Mutating a minibinder against a polyketide synthase dehydratase domain

Target, from a bacterial polyketide synthase dehydratase domain-containing protein: MLFHGPRFHAIHSIEGASAEGIRATLTGARELGWPGEAQRTDPAIVDGALQLALLWTRERLGQASLLMAIAAFDWQASGPVEGPVRAVVQGREADSAHAVCDVWLEDARGAIVGALRGVETIVRPAEVRAPHLVETGPAS

Starting minibinder, 84 residues: QTYRFPFRLRFNADGTFTIETLEITFSGDSPEPTPDKLADLLAEFRALATLSLDTDDDDDADDIDYEAFTRFLALFFDQLAAAQ

Predicted starting complex, target first:
């Protein structure tokens, strides 16, 4: 089940999901009790945002997907964020195998704390799951 | 602070992947990570990403690869930001 990785689940709640995006609330690393000390960002919030992008892609494309690229990562806060963070996934485009979204992150007061922009995802290729042909040595 | 890092994966026939690009551009006055630090981070990223995608066909696995992969990437961003 999705909950076997217990205290690392940054997604607190999902308030809505559709082909257009996701609205969710994330919990930061300090409140979750992540080991270590985050230095400049909130890794739990960033992780949750990435998970939301993958969840949106699964909803949009109907299949499990892999993260392929991120065009930009913005972080405006000085480190970890206390209190709930509101996440908005905005779908930008999708076809049968690829999707692109942005994830916007706001604190409880509505101020932007960060964003992941141009997050590209791809449905999992069938070859990745199946045994491949044994690769011969240096053939020409 | 804004980080721009285009990265792109190429999926291999053996169920692994190769990181084709990973470049990071910082905006603002923060310095870039040192080449040695970046190389270490890329090696860790590649190892984790390969492990995350090379799961057995065990149905008991709950796609833990995605949790490990997104978690690693989030920690990777934090290390890059801290490495200025």
């Amino acid at each position: 089940m999705l909950f076997h990785g217990p205290r690392f689940h940054a997604i607190h709640s999902i308030e809505g999901a559709s082909a257009e995006g996701i609205r969710a609330t994330l919990t930061g690393a300090r409140e979750l009790g992540w080991p270590g000390e985050a230095q400049r960002t909130d890794p739990a919030i960033v992780d949750g945002a990435l998970q939301l992008a993958l969840l949106w892609t699964r909803e949009r494309l109907g299949q499990a997907s892999l993260l392929m690229a991120i065009a930009a990562f913005d972080w405006q806060a000085s480190g970890p964020v206390e209190g709930p963070v509101r996440a908005v996934v905005q779908g930008r485009e999708a076809d049968s195998a690829h999707a692109v979204c942005d994830v916007w992150l706001e604190d409880a007061r509505g101020a932007i704390v960060g964003a992941l922009r141009g997050v590209e995802t791809i449905v999992r290729p069938a070859e990745v799951r199946a045994p491949h042909l044994v690769e011969t040595g240096p053939a020409s | 602070q804004t980080y721009r890092f285009p990265f792109r994966l190429r999926f291999n026939a053996d169920g692994t992947f190769t990181i084709e690009t990973l470049e990071i551009t910082f905006s603002g006055d923060s310095p870039e990570p040192t080449p040695d630090k970046l190389a270490d981070l890329l090696a860790e990223f590649r190892a984790l990403a390969t492990l995350s995608l090379d799961t057995d066909d065990d149905d008991d696995a709950d796609d833990i690869d995605y949790e490990a992969f997104t978690r690693f990437l989030a920690l990777f961003f934090d290390q890059l930001a801290a490495a200025q």

No experimental measurements are involved, so all structures and binding effects are computational predictions.

The site has two adjoining parts. The binder's first strand runs along target residues Leu66 to Trp75, pairing backbone to backbone. Its second helix covers a largely nonpolar patch formed by target Trp34, Pro43, Val46, Leu50, Ile70 and Phe73, and hydrogen bonds to target Asp47 and the loop from Gln39 to Thr41.

Step 1. The mutations are Pro6→Tyr and Ala13→Gln. Pro6, in the first strand, grazes target Ile70, and loop residue Ala13 grazes target Glu127. Once this variant is adopted, the binder is predicted to bind about as before. Tyr6 only brushes target Ile70 and Ala71, and Gln13 target Val128, so neither seems to bury useful surface. The starting design remains the running best.

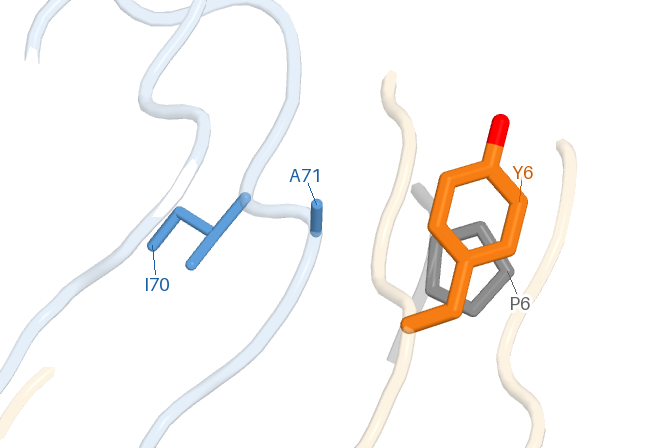
Pro6→Tyr beside target Ile70 and Ala71, with the old side chain gray, the new one orange and target residues blue. The close-ups each come from a single predicted structure, whose polar contacts are dashed; the text follows the consensus of the predictions, so the two can differ.

Step 2. Thr70→Met, Ala82→Met and Gln84→Tyr come together. In the second helix, Thr70 hydrogen bonds to target Asp47 and rests against Leu50 and Gln51, while Ala82 meets target Gln39. Terminal Gln84 has no steady partner. Following these mutations, predicted binding is reduced. The complex cannot be modelled reliably; losing the threonine hydroxyl is one possible cause.

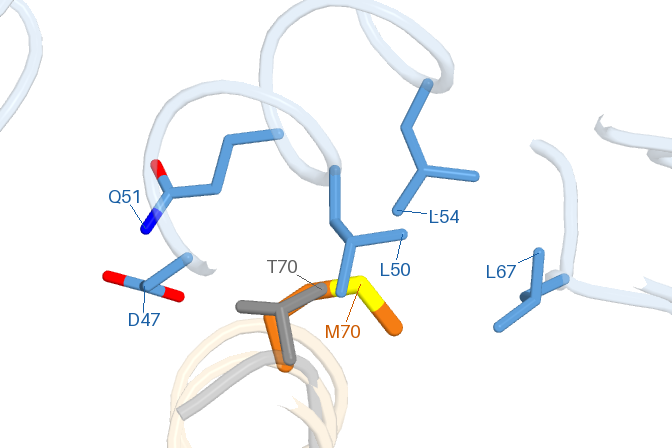
Thr70→Met among target Asp47, Leu50 and Gln51.

Step 3. Phe5→Tyr changes a strand residue that grazes target Ile70, and Arg71→Phe a helix residue lying against target Trp34. The pair: a better predicted binder, and the new running best. The binder shifts, Tyr5 meets target Phe73, and binder Phe7 stops packing against target Ile70. Phe71 keeps the contact with target Trp34 and a backbone hydrogen bond to Asp47. A phenyl ring may suit the tryptophan better than a charged chain does, but either mutation could be responsible.

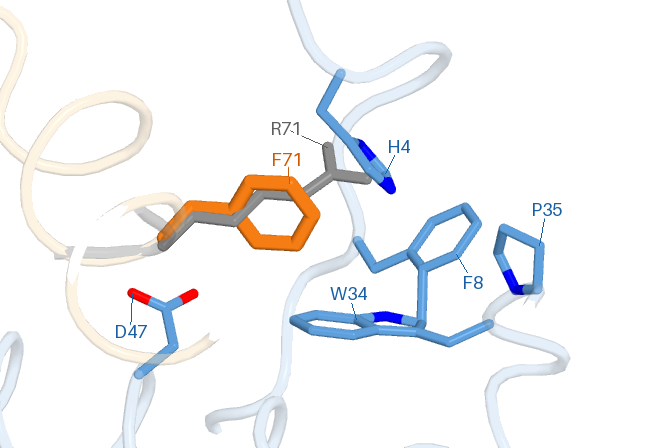
Arg71→Phe near target Phe8, Trp34 and Asp47.

Step 4. The mutations are Arg8→Tyr, Phe69→Trp and Phe77→Ser. On the strand, Arg8 touches target Ala69 and forms a salt bridge with Glu120. On the helix, Phe69 grazes target Leu67, and Phe77 sits against target Ile70 and Phe73. Once these are in place, the binder is predicted to bind far more loosely. No dependable pose emerges, plausibly because a charge pair and a large hydrophobic contact vanish together.

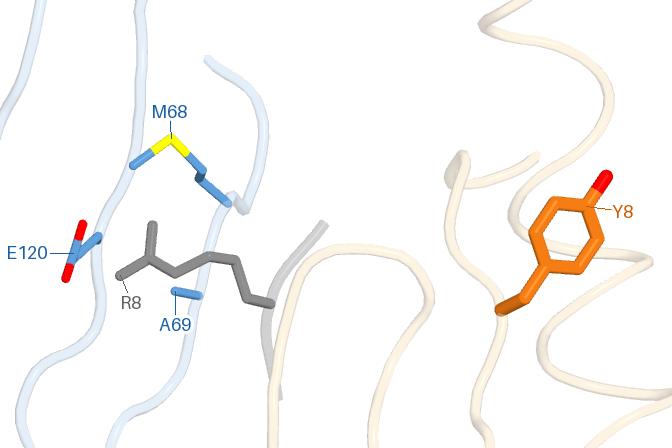
Arg8→Tyr, overlaid on the earlier pose, near target Met68, Ala69 and Glu120.

Step 5. Tyr3→Ala changes a strand residue lying against target Trp75, and Glu67→Lys a helix residue skimming target His9, Asp47 and Gln51. Following both, computed binding is reduced. Neither new side chain holds a steady contact. The binder shifts, its Thr25 pairs with target Phe73, and its Arg4 loses a salt bridge to target Asp74. The missing aromatic ring may have helped position the strand.

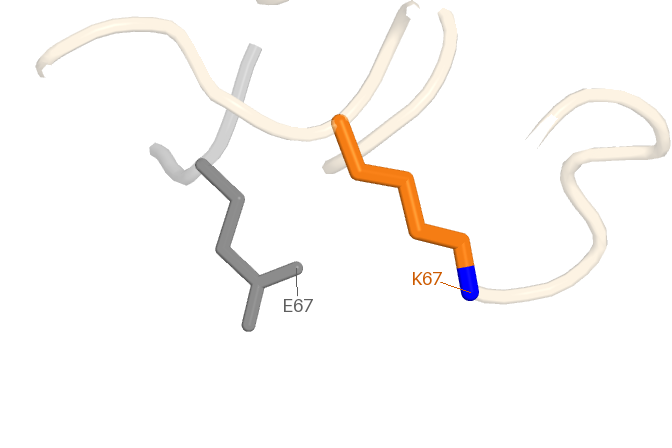
Glu67→Lys, with the old binder overlaid on the new pose and no target residue near enough to draw.

Step 6. Leu51→Tyr alters a first-helix position with no steady target contact, while Phe77→Val replaces the ring against target Ile70 and Phe73. The two together: a worse predicted binder. Tyr51 finds no partner, and Val77 keeps target Phe73 but loses Ile70. Valine is probably too short to span both.

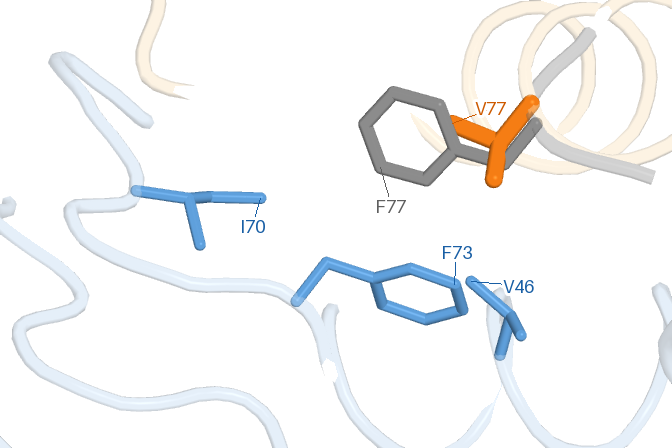
Phe77→Val facing target Val46, Ile70 and Phe73.

Step 7. Glu67→Tyr, Leu73→Ala and Ala81→Asn all fall in the second helix. Glu67 skims target His9, Asp47 and Gln51, Leu73 contacts target Leu50, and Ala81 contacts target Arg40. Once all three are made, the binder is expected to bind much more loosely. Its placement is uncertain, so lost packing at position 73 and crowding by the larger side chains are only guesses.

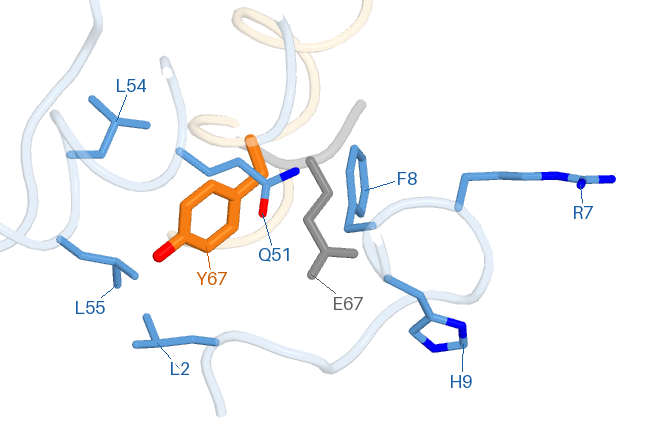
Glu67→Tyr near target Phe8, His9, Gln51 and Leu54.

Step 8. The mutations are Leu9→Gln, Ser27→Asn and Leu48→Arg. Leu9 pairs its strand backbone with target Met68; Ser27, in the second strand, and Leu48, in the first helix, lack steady contacts. Following these changes, predicted binding is enhanced, and this becomes the running best. Gln9 keeps the pairing and adds a hydrogen bond to the backbone of target Leu67, which a leucine side chain cannot do. Asn27 stays clear and Arg48 merely brushes target Met1, so the new bond is the likeliest contributor, though it is not tested alone. The shifted binder gives up some packing at target Leu50 and Leu54.

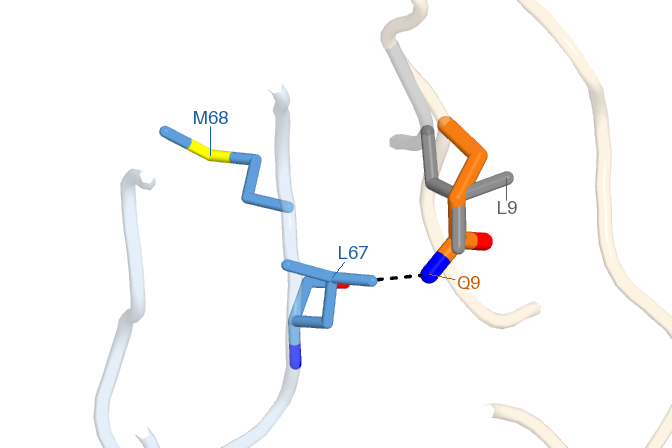
Leu9→Gln beside target Leu67 and Met68.

Step 9. Ala82→Gln enlarges a residue near the end of the second helix that touches target Gln39. This mutation alone: a worse predicted binder. Gln82 contacts target Ala38 and Arg40 instead, and binder Asp78 loses its hydrogen bond to the target Gln39 backbone. A longer side chain seems to disturb the fit against this loop, which would also agree with Met82 in step 2.

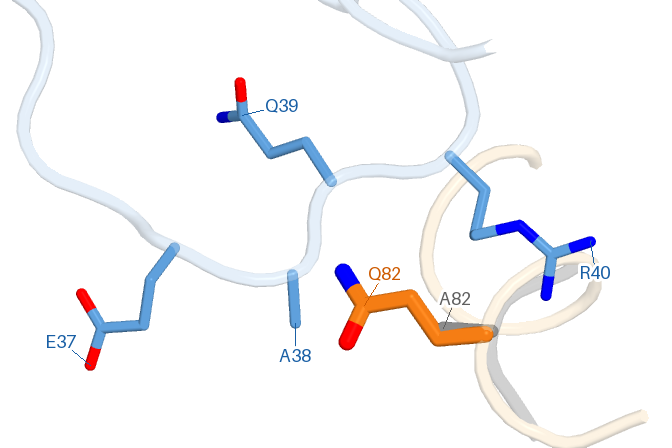
Ala82→Gln against target Glu37, Ala38, Gln39 and Arg40.

Step 10. Phe7→Asn, Arg8→Gln and Phe72→Lys come together. Phe7 pairs its backbone with target Ile70, Arg8 contacts target Ala69 and Glu120, and helix residue Phe72 rests on target Phe3. Once they are introduced, the binder is predicted to bind far more loosely. No trustworthy pose results. Glutamine cannot keep the salt bridge, and polar replacements for two rings might also unsettle the binder's fold.

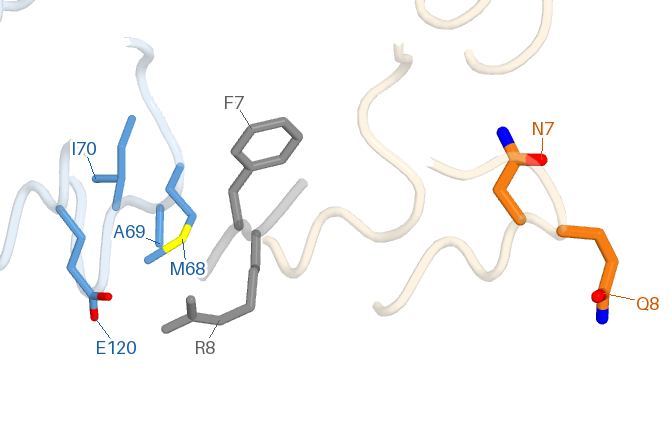
Arg8→Gln and Phe7→Asn, overlaid on the earlier pose, near target Ala69, Ile70 and Glu120.

Step 11. Pro6→Glu changes a strand residue that only brushes target Ile70 and Ala71. Following this mutation, modelled binding is enhanced, and it joins the running best. Glu6 settles against target Ala71. Along the strand, Thr2 now meets target Gln76, Tyr3 pairs its backbone with target Trp75, and Arg4 packs against target Asp74. Removing proline may let the strand align more regularly, but Tyr6 brings no gain in step 1, so the side chain or the intervening mutations probably matter too.

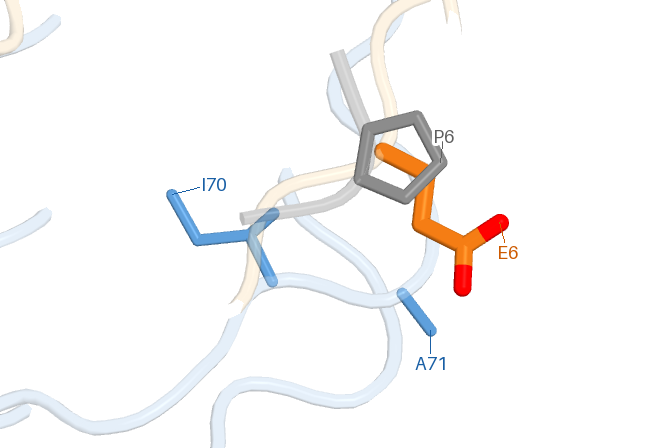
Pro6→Glu beside target Ile70 and Ala71.

Step 12. The mutations are Phe7→Ile, Phe71→Tyr and Asp78→Glu. Phe7 pairs with target Ile70, Phe71 by now nestles among target Phe3, Phe8 and Trp34, and Asp78 hydrogen bonds to target Arg40 and Thr41. The trio: a worse predicted binder. Ile7 adds packing against target Ile70 and Glu78 reaches more of the loop, but Tyr71 trades target Phe3 and Phe8 for Arg7. Its hydroxyl may fit the aromatic cluster poorly, outweighing the added contacts.

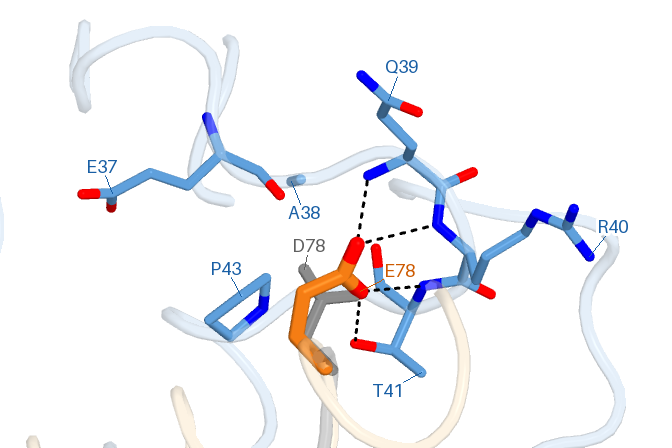
Asp78→Glu near target Gln39, Arg40, Thr41 and Pro43.

Step 13. Asp65→Glu alters a loop residue with no steady partner, and Tyr66→Leu a helix residue against target Leu66 and Arg124. Once both are made, the binder is predicted to bind much as before. Glu65 stays free and the new leucine keeps both contacts, suggesting that nonpolar bulk suffices here. The running best is unchanged.

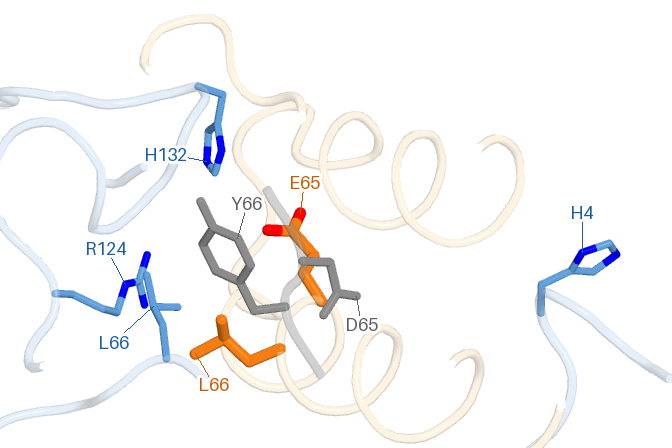
Tyr66→Leu and Asp65→Glu near target Leu66 and Arg124.

Step 14. Ala61→Asp changes a loop residue that grazes target Glu127. Following this mutation, predicted binding is essentially unaltered. Asp61 has no steady target contact, so its charge probably stays in solvent. It is not carried forward.

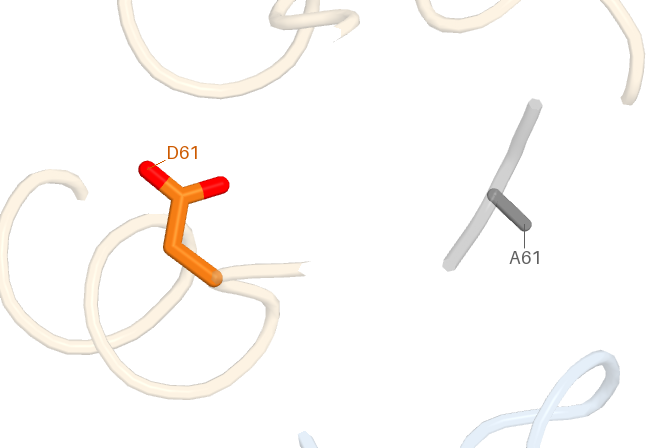
Ala61→Asp, with the old binder overlaid on the new pose and no target residue near enough to draw.

Step 15. The mutations are Tyr3→Trp, Asp63→Leu and Phe71→Ala. Tyr3 lies against target Arg40 and Trp75, loop residue Asp63 has no steady partner, and Phe71 contacts target Phe3, Phe8 and Trp34. This combination: a far worse predicted binder. Trp3 and Ala71 keep their backbone hydrogen bonds but lose the side-chain packing, while Leu63 just brushes target Arg124. Vacating the aromatic cluster is a likely cost, though Trp3 may contribute.

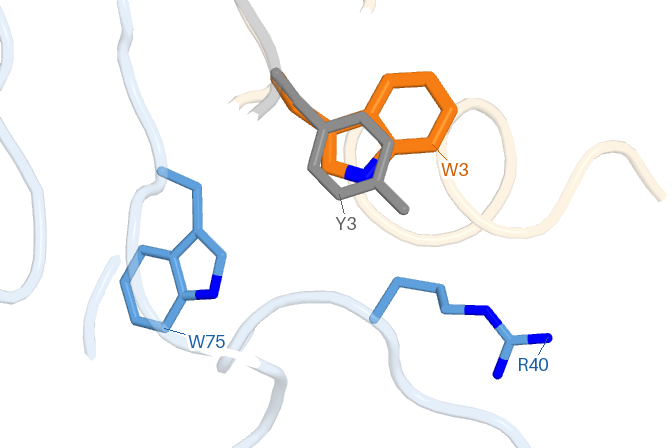
Tyr3→Trp beside target Arg40 and Trp75.

Step 16. Phe69→Leu and Phe77→Met replace two helix rings, the first grazing target Leu67 and the second against target Ile70 and Phe73. Once they are swapped, the binder is expected to bind far more loosely. Leu69 has no steady contact, yet Met77 touches target Val46, Ile70 and Phe73, so local contacts hardly explain the size of the drop. The strand also slips, with binder Tyr3 pairing to target Phe73 instead of Trp75, which suggests the rings help set the overall fit.

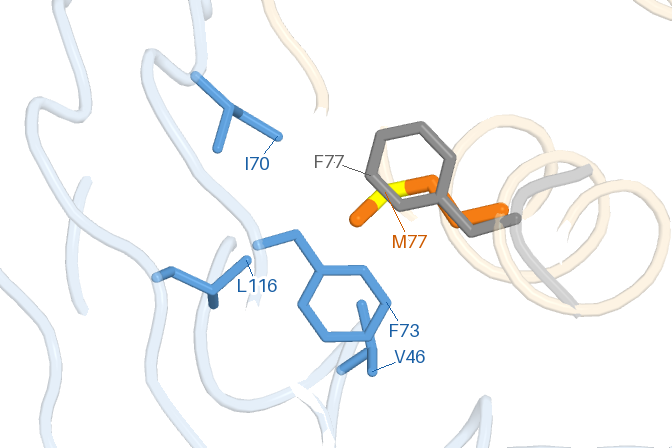
Phe77→Met among target Val46, Ile70, Phe73 and Leu116.

Step 17. The mutations are Ala61→Asp, Phe71→Tyr and Leu73→Phe. Ala61 grazes target Glu127, Phe71 fills the aromatic cluster, and Leu73 lightly touches target Leu50, Leu67 and Ile70. Following these changes, computed binding is sharply reduced. Binder Phe73 packs against all three neighbours, but Tyr71 again loses target Phe3 and Phe8, and the start of the binder's strand sheds contacts. Asp61 touches nothing and is neutral alone, so the likely causes are the hydroxyl at 71, the bulk at 73, or both.

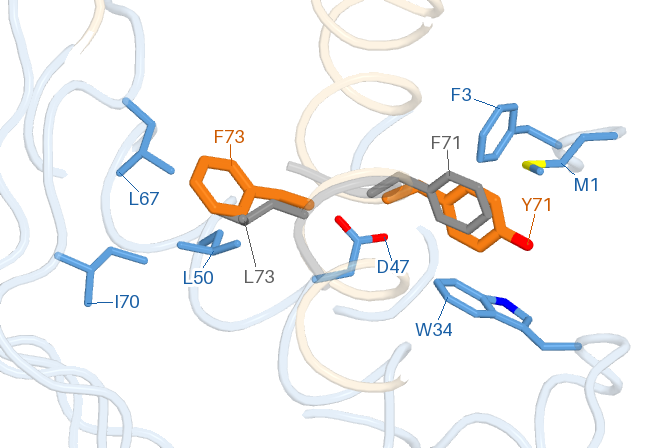
Phe71→Tyr and Leu73→Phe near target Phe3, Trp34, Leu50, Leu67 and Ile70.

Step 18. Phe77→His changes only the ring against target Ile70 and Phe73. This single mutation: a far worse predicted binder, with no reliable pose. A smaller, polar ring probably cannot satisfy this hydrophobic patch.

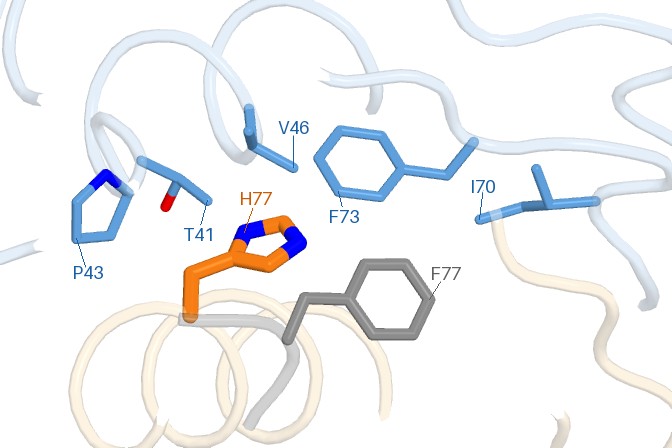
Phe77→His, overlaid on the earlier pose, near target Val46, Ile70 and Phe73.

The overall best is the design from step 11, which carries Phe5→Tyr, Pro6→Glu, Leu9→Gln, Ser27→Asn, Leu48→Arg and Arg71→Phe. It is predicted to bind far better than the start, and its interface is modelled with confidence.

Final sequence: QTYRYEFRQRFNADGTFTIETLEITFNGDSPEPTPDKLADLLAEFRARATLSLDTDDDDDADDIDYEAFTFFLALFFDQLAAAQ

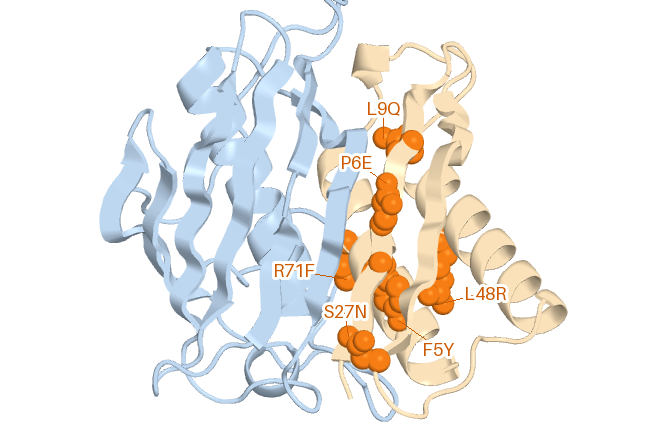
The final complex, with the target pale blue, the binder pale orange and side chains that differ from the start as orange spheres.

Against this target, the predictions favor a binder strand paired through positions 3, 5, 7 and 9 with target Trp75, Phe73, Ile70 and Met68. Glutamate in place of Pro6 is the only gain isolated to one mutation. Combined mutations support tyrosines at 3 and 5, arginine at 8 opposite target Glu120, and glutamine at 9 to reach the target backbone.

On the binder's second helix, the predictions favor phenylalanine at 77, against target Ile70 and Phe73, and at 71, among target Phe3, Phe8 and Trp34. The best design also keeps polar Thr70 for target Asp47, Asp78 for the loop at target Thr41, and small alanines at 74, 81 and 82. Binder position 61 tolerates aspartate, and 66 leucine. The predictions disfavor histidine at 77 and glutamine at 82, each tested alone. With less certainty, since other mutations accompany them, they also disfavor serine, valine or methionine at 77, tyrosine or alanine at 71, resizing Leu73 and removing the charge at position 8.